# Side-chain swaps in a nanobody against a bacterial putative Se/S carrier protein-like domain

Target, a putative Se/S carrier protein-like domain-containing protein: MTGKPDYLIALFNSVSHVIRAERILNGQGIPHKIVPVPKHISSDCGVCIRFLPEYRDQIIQKLEGKTEIIEIREL

Starting nanobody, numbered sequentially along the chain: QVQLVESGGGLVQAGGSLRLSCAASGFDNRIIAMRWYRQAPGKEREWVAAIRWDGSDTYYADSVKGRFTISRDNAKNTVYLQMNSLKPEDTAVYYCNVLRSISSYKLRGYWGQGTQVTVSA

A model of the two together, with the target as the first chain:
Amino acid sequence: MTGKPDYLIALFNSVSHVIRAERILNGQGIPHKIVPVPKHISSDCGVCIRFLPEYRDQIIQKLEGKTEIIEIREL
Amino acid sequence: QVQLVESGGGLVQAGGSLRLSCAASGFDNRIIAMRWYRQAPGKEREWVAAIRWDGSDTYYADSVKGRFTISRDNAKNTVYLQMNSLKPEDTAVYYCNVLRSISSYKLRGYWGQGTQVTVSA
């Protein structure tokens, strides 16, 4: 894929990690949404965080060391 | 492809020390972070420590701060976890994890097989 995707998703180990990530991102004012993991993606939990690609590097920076991202994929 | 091999686990008495190693092959400049996780019986896998690939920052879970040190040796493509003042509560299988960029937007996590650490009273 060579074009810019509309959205990215971050996958986590568990729902508790997703909730912690949401709390951190809310506190930083970083736009995001908890959404169901798409059916074609294998995941340890059924929810993930959706966000615009322009926030990827901020999200990686803010979550590393607190609630770790396992994977980022295009939506 | 990145392949991860952990070593250095074992049985140790409380108050003792162990040094875990994670050797990565297929390593390139696309690594974002390297991390240690652990999982005790009946518990969720929990994050322990992380190091940014550029070496600029290290991070620790509160339960291990001051006792564990994460470090890396870029020449050997190896990350270490020095564990001091070990407690029975540190007993777990320890896993190495690498977060790596695989395209302009995608990141993928890679996991090792795990190494057992057992701390006896």

All structures and effects here come from computational prediction, and none has been checked by experiment.

## CDR3 and its CDR1 neighbor

The nanobody mutant L99→F scores about level with the starting design, which remains the parent. Leucine, in CDR3, only grazes target I69 and I70, whereas phenylalanine rests against target I60 and I69. This hydrophobic gain may be offset by losses elsewhere, including the hydrogen bond from the binder's Y105 backbone to target R56 and the contact of binder W111 with target I70.

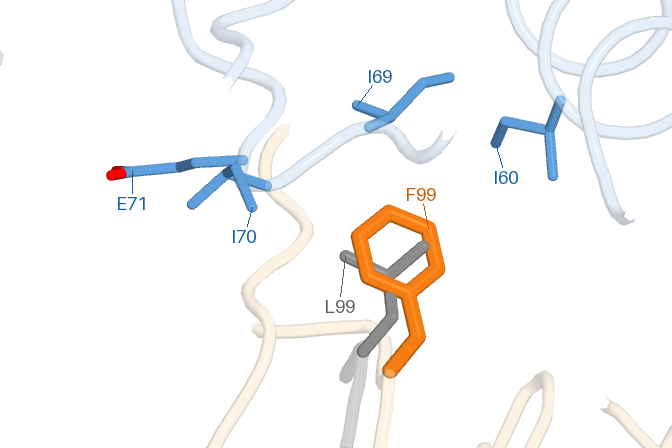
L99→F near target I60, I69 and I70, with the old side chain gray, the new one orange and target residues blue. These views use one predicted model apiece and draw its polar contacts as dashes; the text counts only contacts that most of the models share.

A33→P/S101→N is predicted to diminish binding and is set aside. In the parent, CDR1's A33 touches target E64 and CDR3's S101 brushes target R56. The mutant cannot be placed reliably, so neither swap can be singled out.

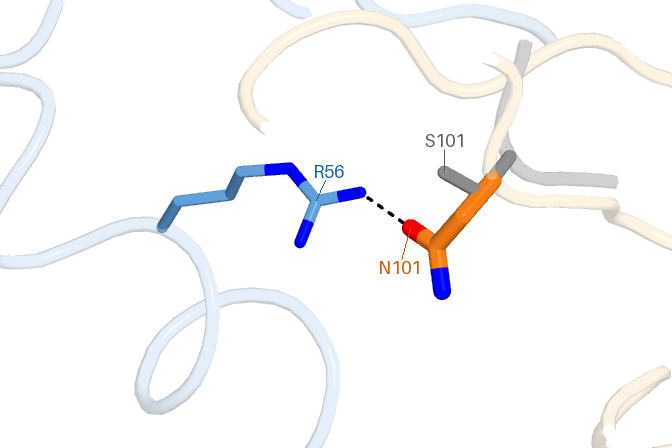
S101→N beside target R56.

With L99→T/L107→P, predicted affinity decreases sharply, and no dependable binding mode emerges. Binder L99 contributes little contact, but L107 lies against target I60 and I72 and pairs its backbone with I72. Proline has no amide hydrogen and restricts the backbone, so it could disrupt that pairing, although the threonine may also contribute.

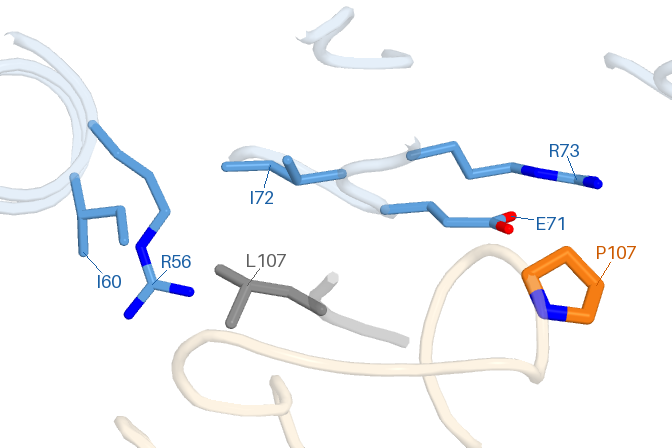
L107→P overlaid on the parent's pose, near target R56, I60 and I72.

G109→E is strongly disfavored by the calculation. The CDR3 glycine forms a backbone-to-backbone hydrogen bond with target I70, which glutamate could in principle keep. The model finds no convincing placement for the mutant, leaving the cause unclear.

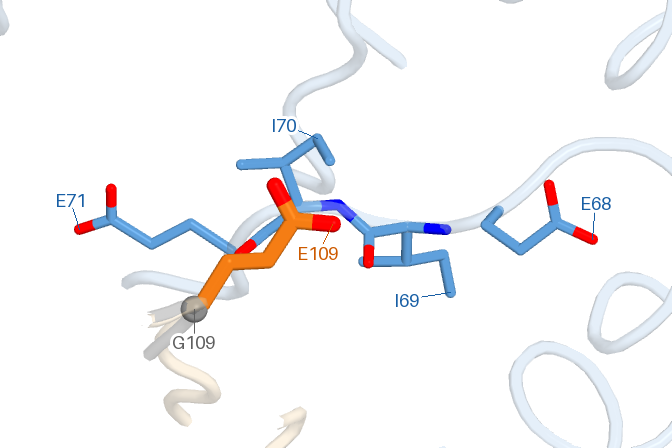
G109→E overlaid on the parent's pose, alongside target E68 through E71.

K106→Y/L107→Y is predicted to boost binding and becomes the parent. Binder position 106 trades its contact with target E74 for contacts with target E71 and R73. Y107 keeps leucine's contacts with target I60 and I72 and the backbone pairing, while also leaning on target R56 and hydrogen bonding to it. Binder Y105 gains target E74 but loses target P53 and its backbone bond to R56. Tyrosine's ring and hydroxyl plausibly suit this mix of greasy and charged residues, though the two swaps share the credit.

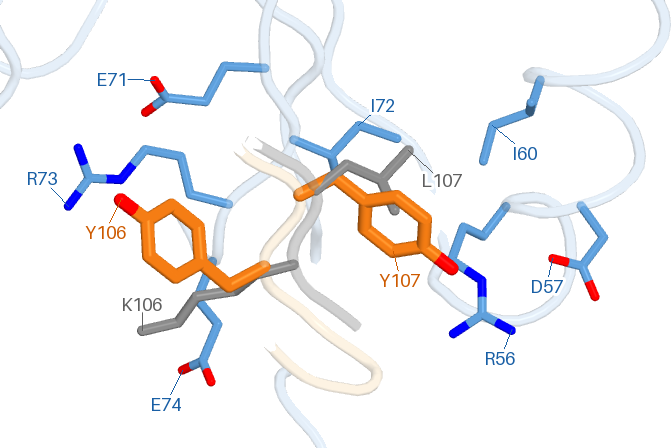
K106→Y/L107→Y among target R56, I60, E71, I72 and R73.

## CDR2, CDR1 and the CDR3 backbone pairing

R52→Y/G109→E scores far below the new parent. In CDR2, R52 has no persistent contact, while tyrosine reaches target I60, Q61 and E64, hydrogen bonding to the I60 backbone and to E64. However, the nanobody shifts, and position 109 loses its bond to target I70. Binder R35 gives up a salt bridge to target E68 and a hydrogen bond to the target I69 backbone. The new contacts apparently cannot make up for these losses.

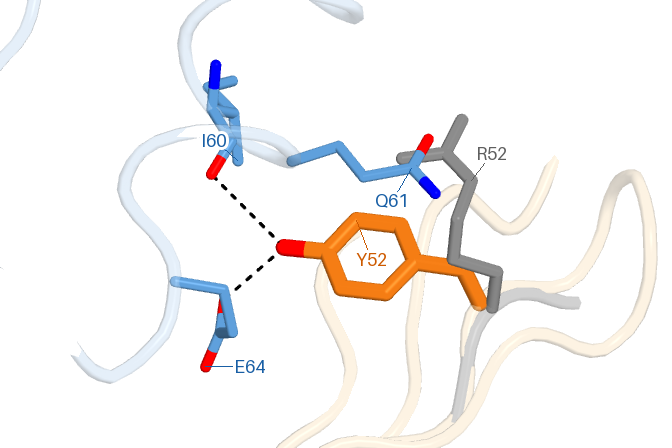
R52→Y near target I60, Q61 and E64, with the old binder overlaid on the new pose.

R35→E/Y105→A is predicted to destabilize the complex severely, leaving no trustworthy pose. In the parent, CDR1's R35 forms salt bridges with target E64 and E68, so a glutamate there would likely be repelled. Alanine also removes the CDR3 ring that covers target K4, P5, L8 and E74. Either loss could be costly.

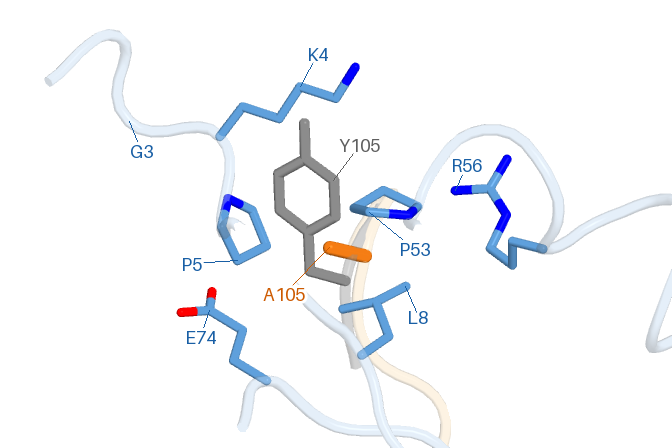
Y105→A overlaid on the parent's pose, near target K4, P5, L8 and E74.

Predicted affinity increases with S104→E/G109→E, and both CDR3 swaps are carried forward. E104 keeps serine's backbone hydrogen bond to target R56, whose positive charge may also suit an acidic neighbor. E109 retains the backbone pairing with target I70 and now lies against that residue. Binder A33 and R52 gain contacts with target E64 and Q61, respectively, while binder R35 loses its salt bridge to target E68. Since both earlier mutants carrying G109→E fared badly, its effect seems to depend on the surrounding sequence.

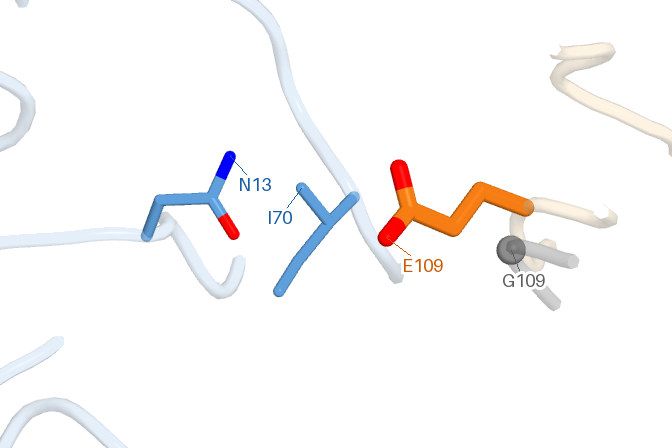
G109→E with target N13 and I70.

## The CDR3 aromatics and CDR2's Y59

The calculation heavily disfavors Y107→W and yields no reliable docking. The parent's tyrosine fits against target R56, I60 and I72 and hydrogen bonds to R56. Tryptophan lacks the hydroxyl, and its wider double ring may not fit while the backbone stays paired with target I72.

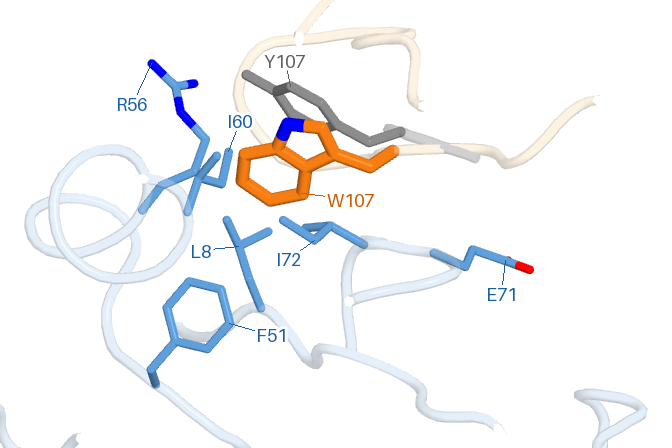
Y107→W overlaid on the parent's pose, among target L8, F51, R56, I60 and I72.

Y59→M/Y106→E is predicted to diminish binding greatly, and its placement is uncertain. It removes two binder rings, Y59 from target E64 and G65, and Y106 from target E71 and R73. Flexible methionine may cover the surface less well, and glutamate would sit near the acidic target E71, but these effects cannot be separated.

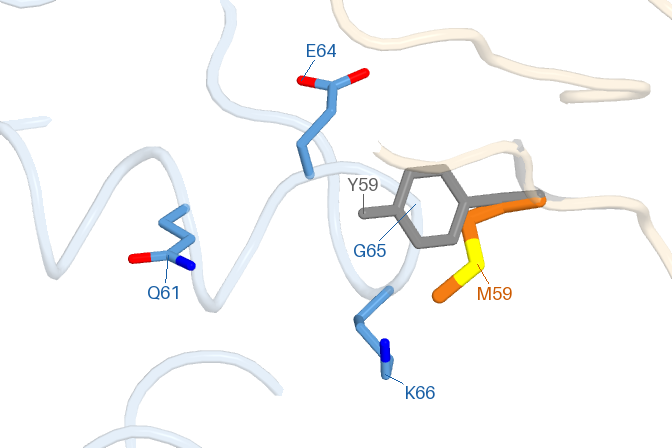
Y59→M overlaid on the parent's pose, near target E64 and G65.

Y59→H/E109→K also falls far below the parent in score, without a well-defined pose. Histidine offers a smaller, more polar ring to target E64 and G65, and lysine reverses the charge beside target I70. Which change matters more is unresolved.

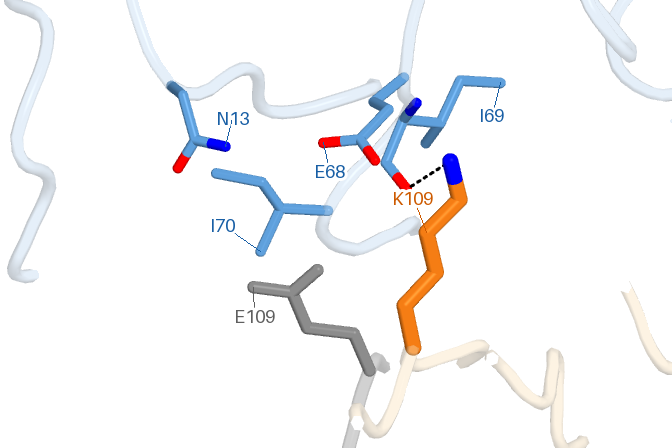
E109→K near target N13, E68, I69 and I70.

## CDR1 and CDR2 around target I60 and E64

For I32→F, predicted affinity drops steeply. The CDR1 isoleucine only skims target I60, and phenylalanine makes no lasting contact with the target. So small a change in contacts does not explain the penalty.

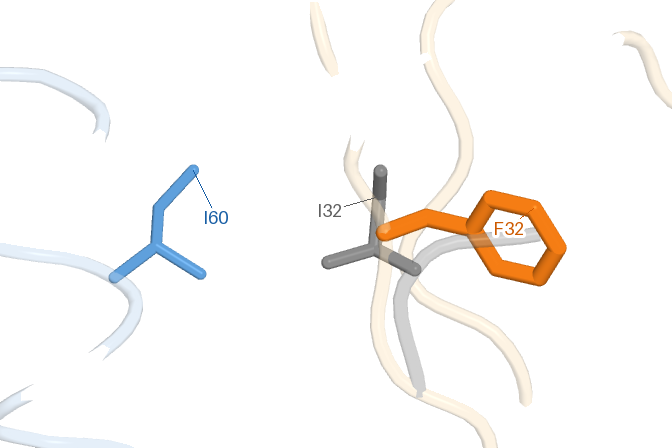
I32→F beside target I60.

R35→G is predicted to destabilize the complex greatly, and the model no longer settles on a pose. The binder's arginine forms a salt bridge with target E64, touches target E68 and hydrogen bonds to the target I69 backbone. Glycine can supply none of these. As a lone swap, it points to R35 as an anchor in this acidic patch.

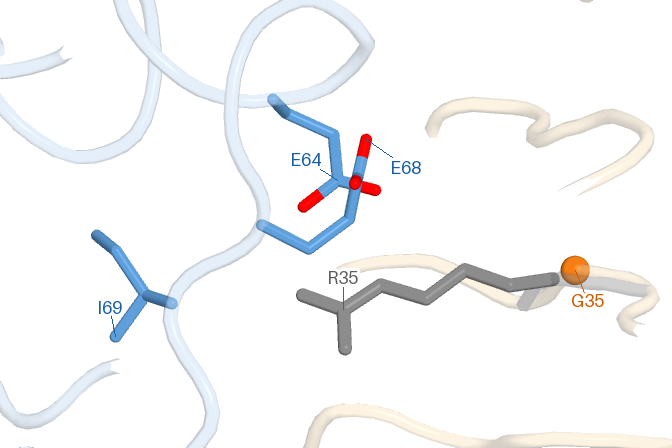
R35→G overlaid on the parent's pose, facing target E64, E68 and I69.

A33→P/Y59→F scores far below the parent. Proline keeps alanine's contact with target E64, and phenylalanine retains E64 but loses target G65. In CDR3, Y107 loses target I60 while R108 picks up target E71. The nanobody may sit less snugly, but these modest changes only partly account for the result.

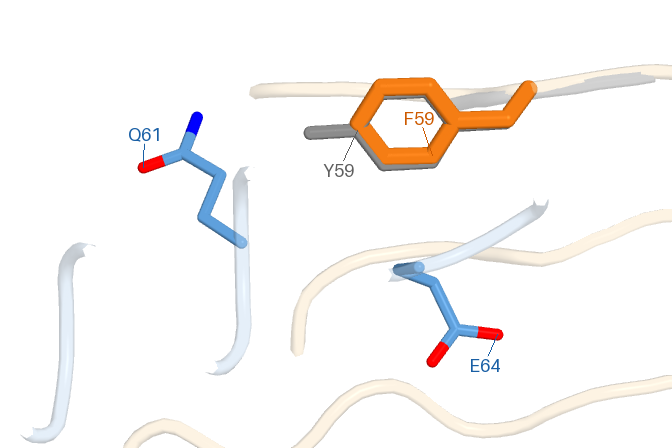
Y59→F near target Q61 and E64, with the old binder overlaid on the new pose.

R52→Y/I102→L is disfavored by the calculation. Where the binder's arginine touches target Q61, tyrosine spans target I60, Q61 and E64 and hydrogen bonds to E64. Neither residue at CDR3 position 102 holds a contact. Binder W47 also gains a hydrogen bond to target E64, but A33 loses that residue, and R35 loses target E68 and its bond to the target I69 backbone. Both mutants containing Y52 break this last bond, suggesting that the tyrosine's contacts come at the anchor's expense.

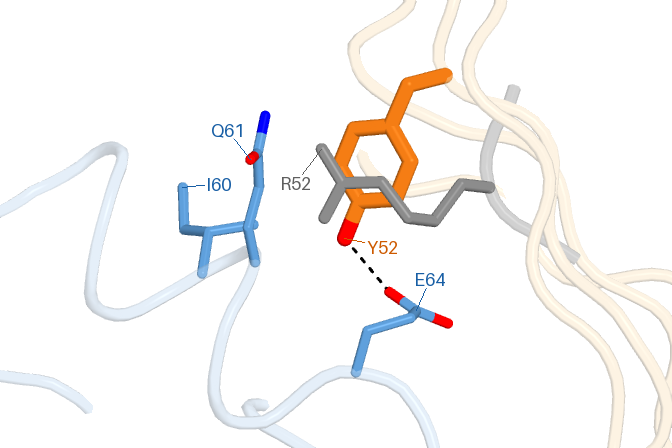
R52→Y against target I60, Q61 and E64.

## The binder side chains facing target R56, E64 and I72

I32→H/Y107→M is predicted to diminish binding. Histidine, like isoleucine, stays at the fringe, just reaching target R56 and I60. Methionine preserves the contacts with target R56, I60 and I72 and the backbone pairing, but lacks tyrosine's hydrogen bond to R56. That missing bond is a plausible cause, although binder position 32 has also proved sensitive.

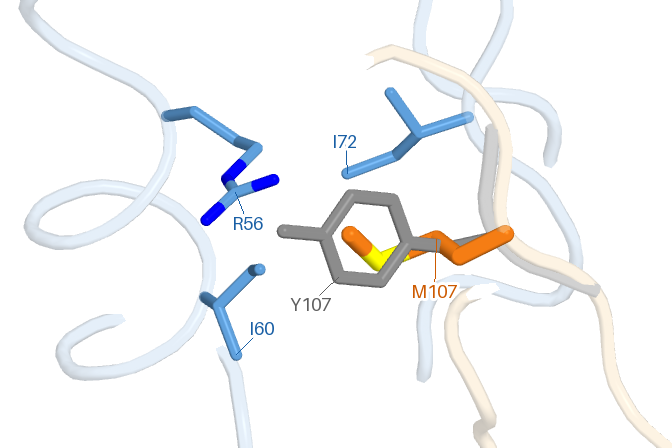
Y107→M among target R56, I60 and I72.

A large fall in predicted affinity follows R35→K/Y106→N, with no credible pose. Lysine keeps the positive charge, but its single amino group may not reach both target E64 and the target I69 backbone as arginine's broad tip does. Asparagine meanwhile offers target E71 and R73 much less surface than tyrosine, so lysine alone cannot be blamed.

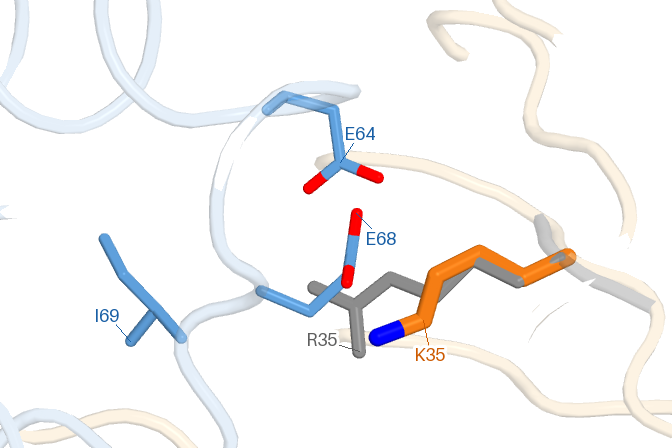
R35→K overlaid on the parent's pose, near target E64, E68 and I69.

Y107→R is strongly disfavored, and the prediction leaves its position on the target unsettled. In place of tyrosine's ring and hydroxyl, it would put a positive charge next to target R56 and the nonpolar I60 and I72. Repulsion and the cost of burying a charge are likely reasons.

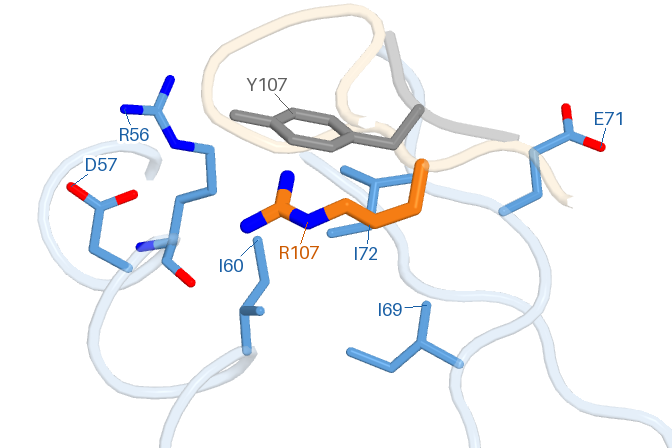
Y107→R overlaid on the parent's pose, near target R56, I60 and I72.

L99→F is predicted to stabilize the complex and is kept. Leucine still only grazes target I69 and I70, while phenylalanine now nestles against both and against target I72. This swap was neutral in the starting design, where the ring met target I60 and I69. The intervening CDR3 swaps may let it fill the hydrophobic space more productively.

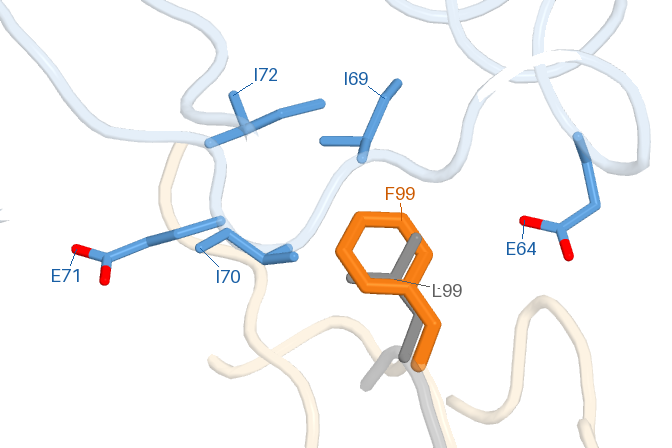
L99→F against target I69, I70 and I72.

## What the target wants

The best design carries L99→F/S104→E/K106→Y/L107→Y/G109→E, scores far above the start and has a confidently predicted interface.

Its sequence: QVQLVESGGGLVQAGGSLRLSCAASGFDNRIIAMRWYRQAPGKEREWVAAIRWDGSDTYYADSVKGRFTISRDNAKNTVYLQMNSLKPEDTAVYYCNVFRSISEYYYREYWGQGTQVTVSA

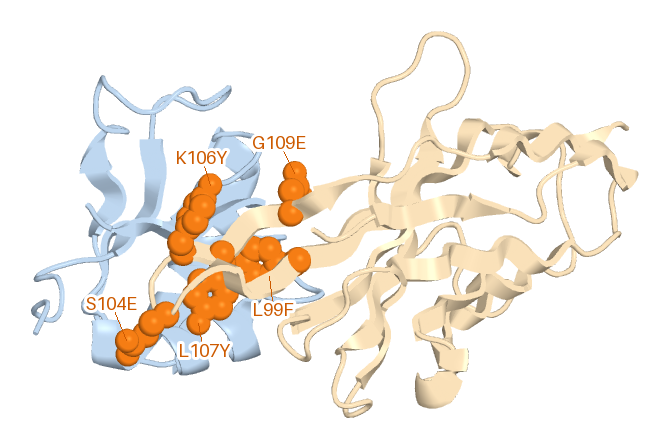
The whole final complex, with the target pale blue, the binder pale orange and side chains that differ from the start as orange spheres.

The predictions favor a CDR3 that pairs its backbone with the target's strand, through binder 107 to target I72 and binder 109 to target I70. Tyrosine is preferred at 107, where it covers target I60 and I72 and hydrogen bonds to R56. With the rest of this loop in place, phenylalanine at 99 suits the target's I69, I70 and I72. Binder Y105 covers target K4, P5, L8 and E74, and Y106 lies over target E71 and R73, though neither is tested alone. The glutamates at 104 and 109 are supported only as a pair.

At the target's acidic E64 and E68, the predictions favor arginine at binder 35, flanked by A33, W47 and Y59, with R52 meeting target Q61. They argue against stripping away R35, placing tryptophan or arginine at 107, and putting phenylalanine at 32. On the weaker evidence of paired swaps, they also discourage proline at 33 or 107, tyrosine at 52 and replacing Y59. Added contacts appear to pay only when R35's hold and the CDR3 backbone pairing survive.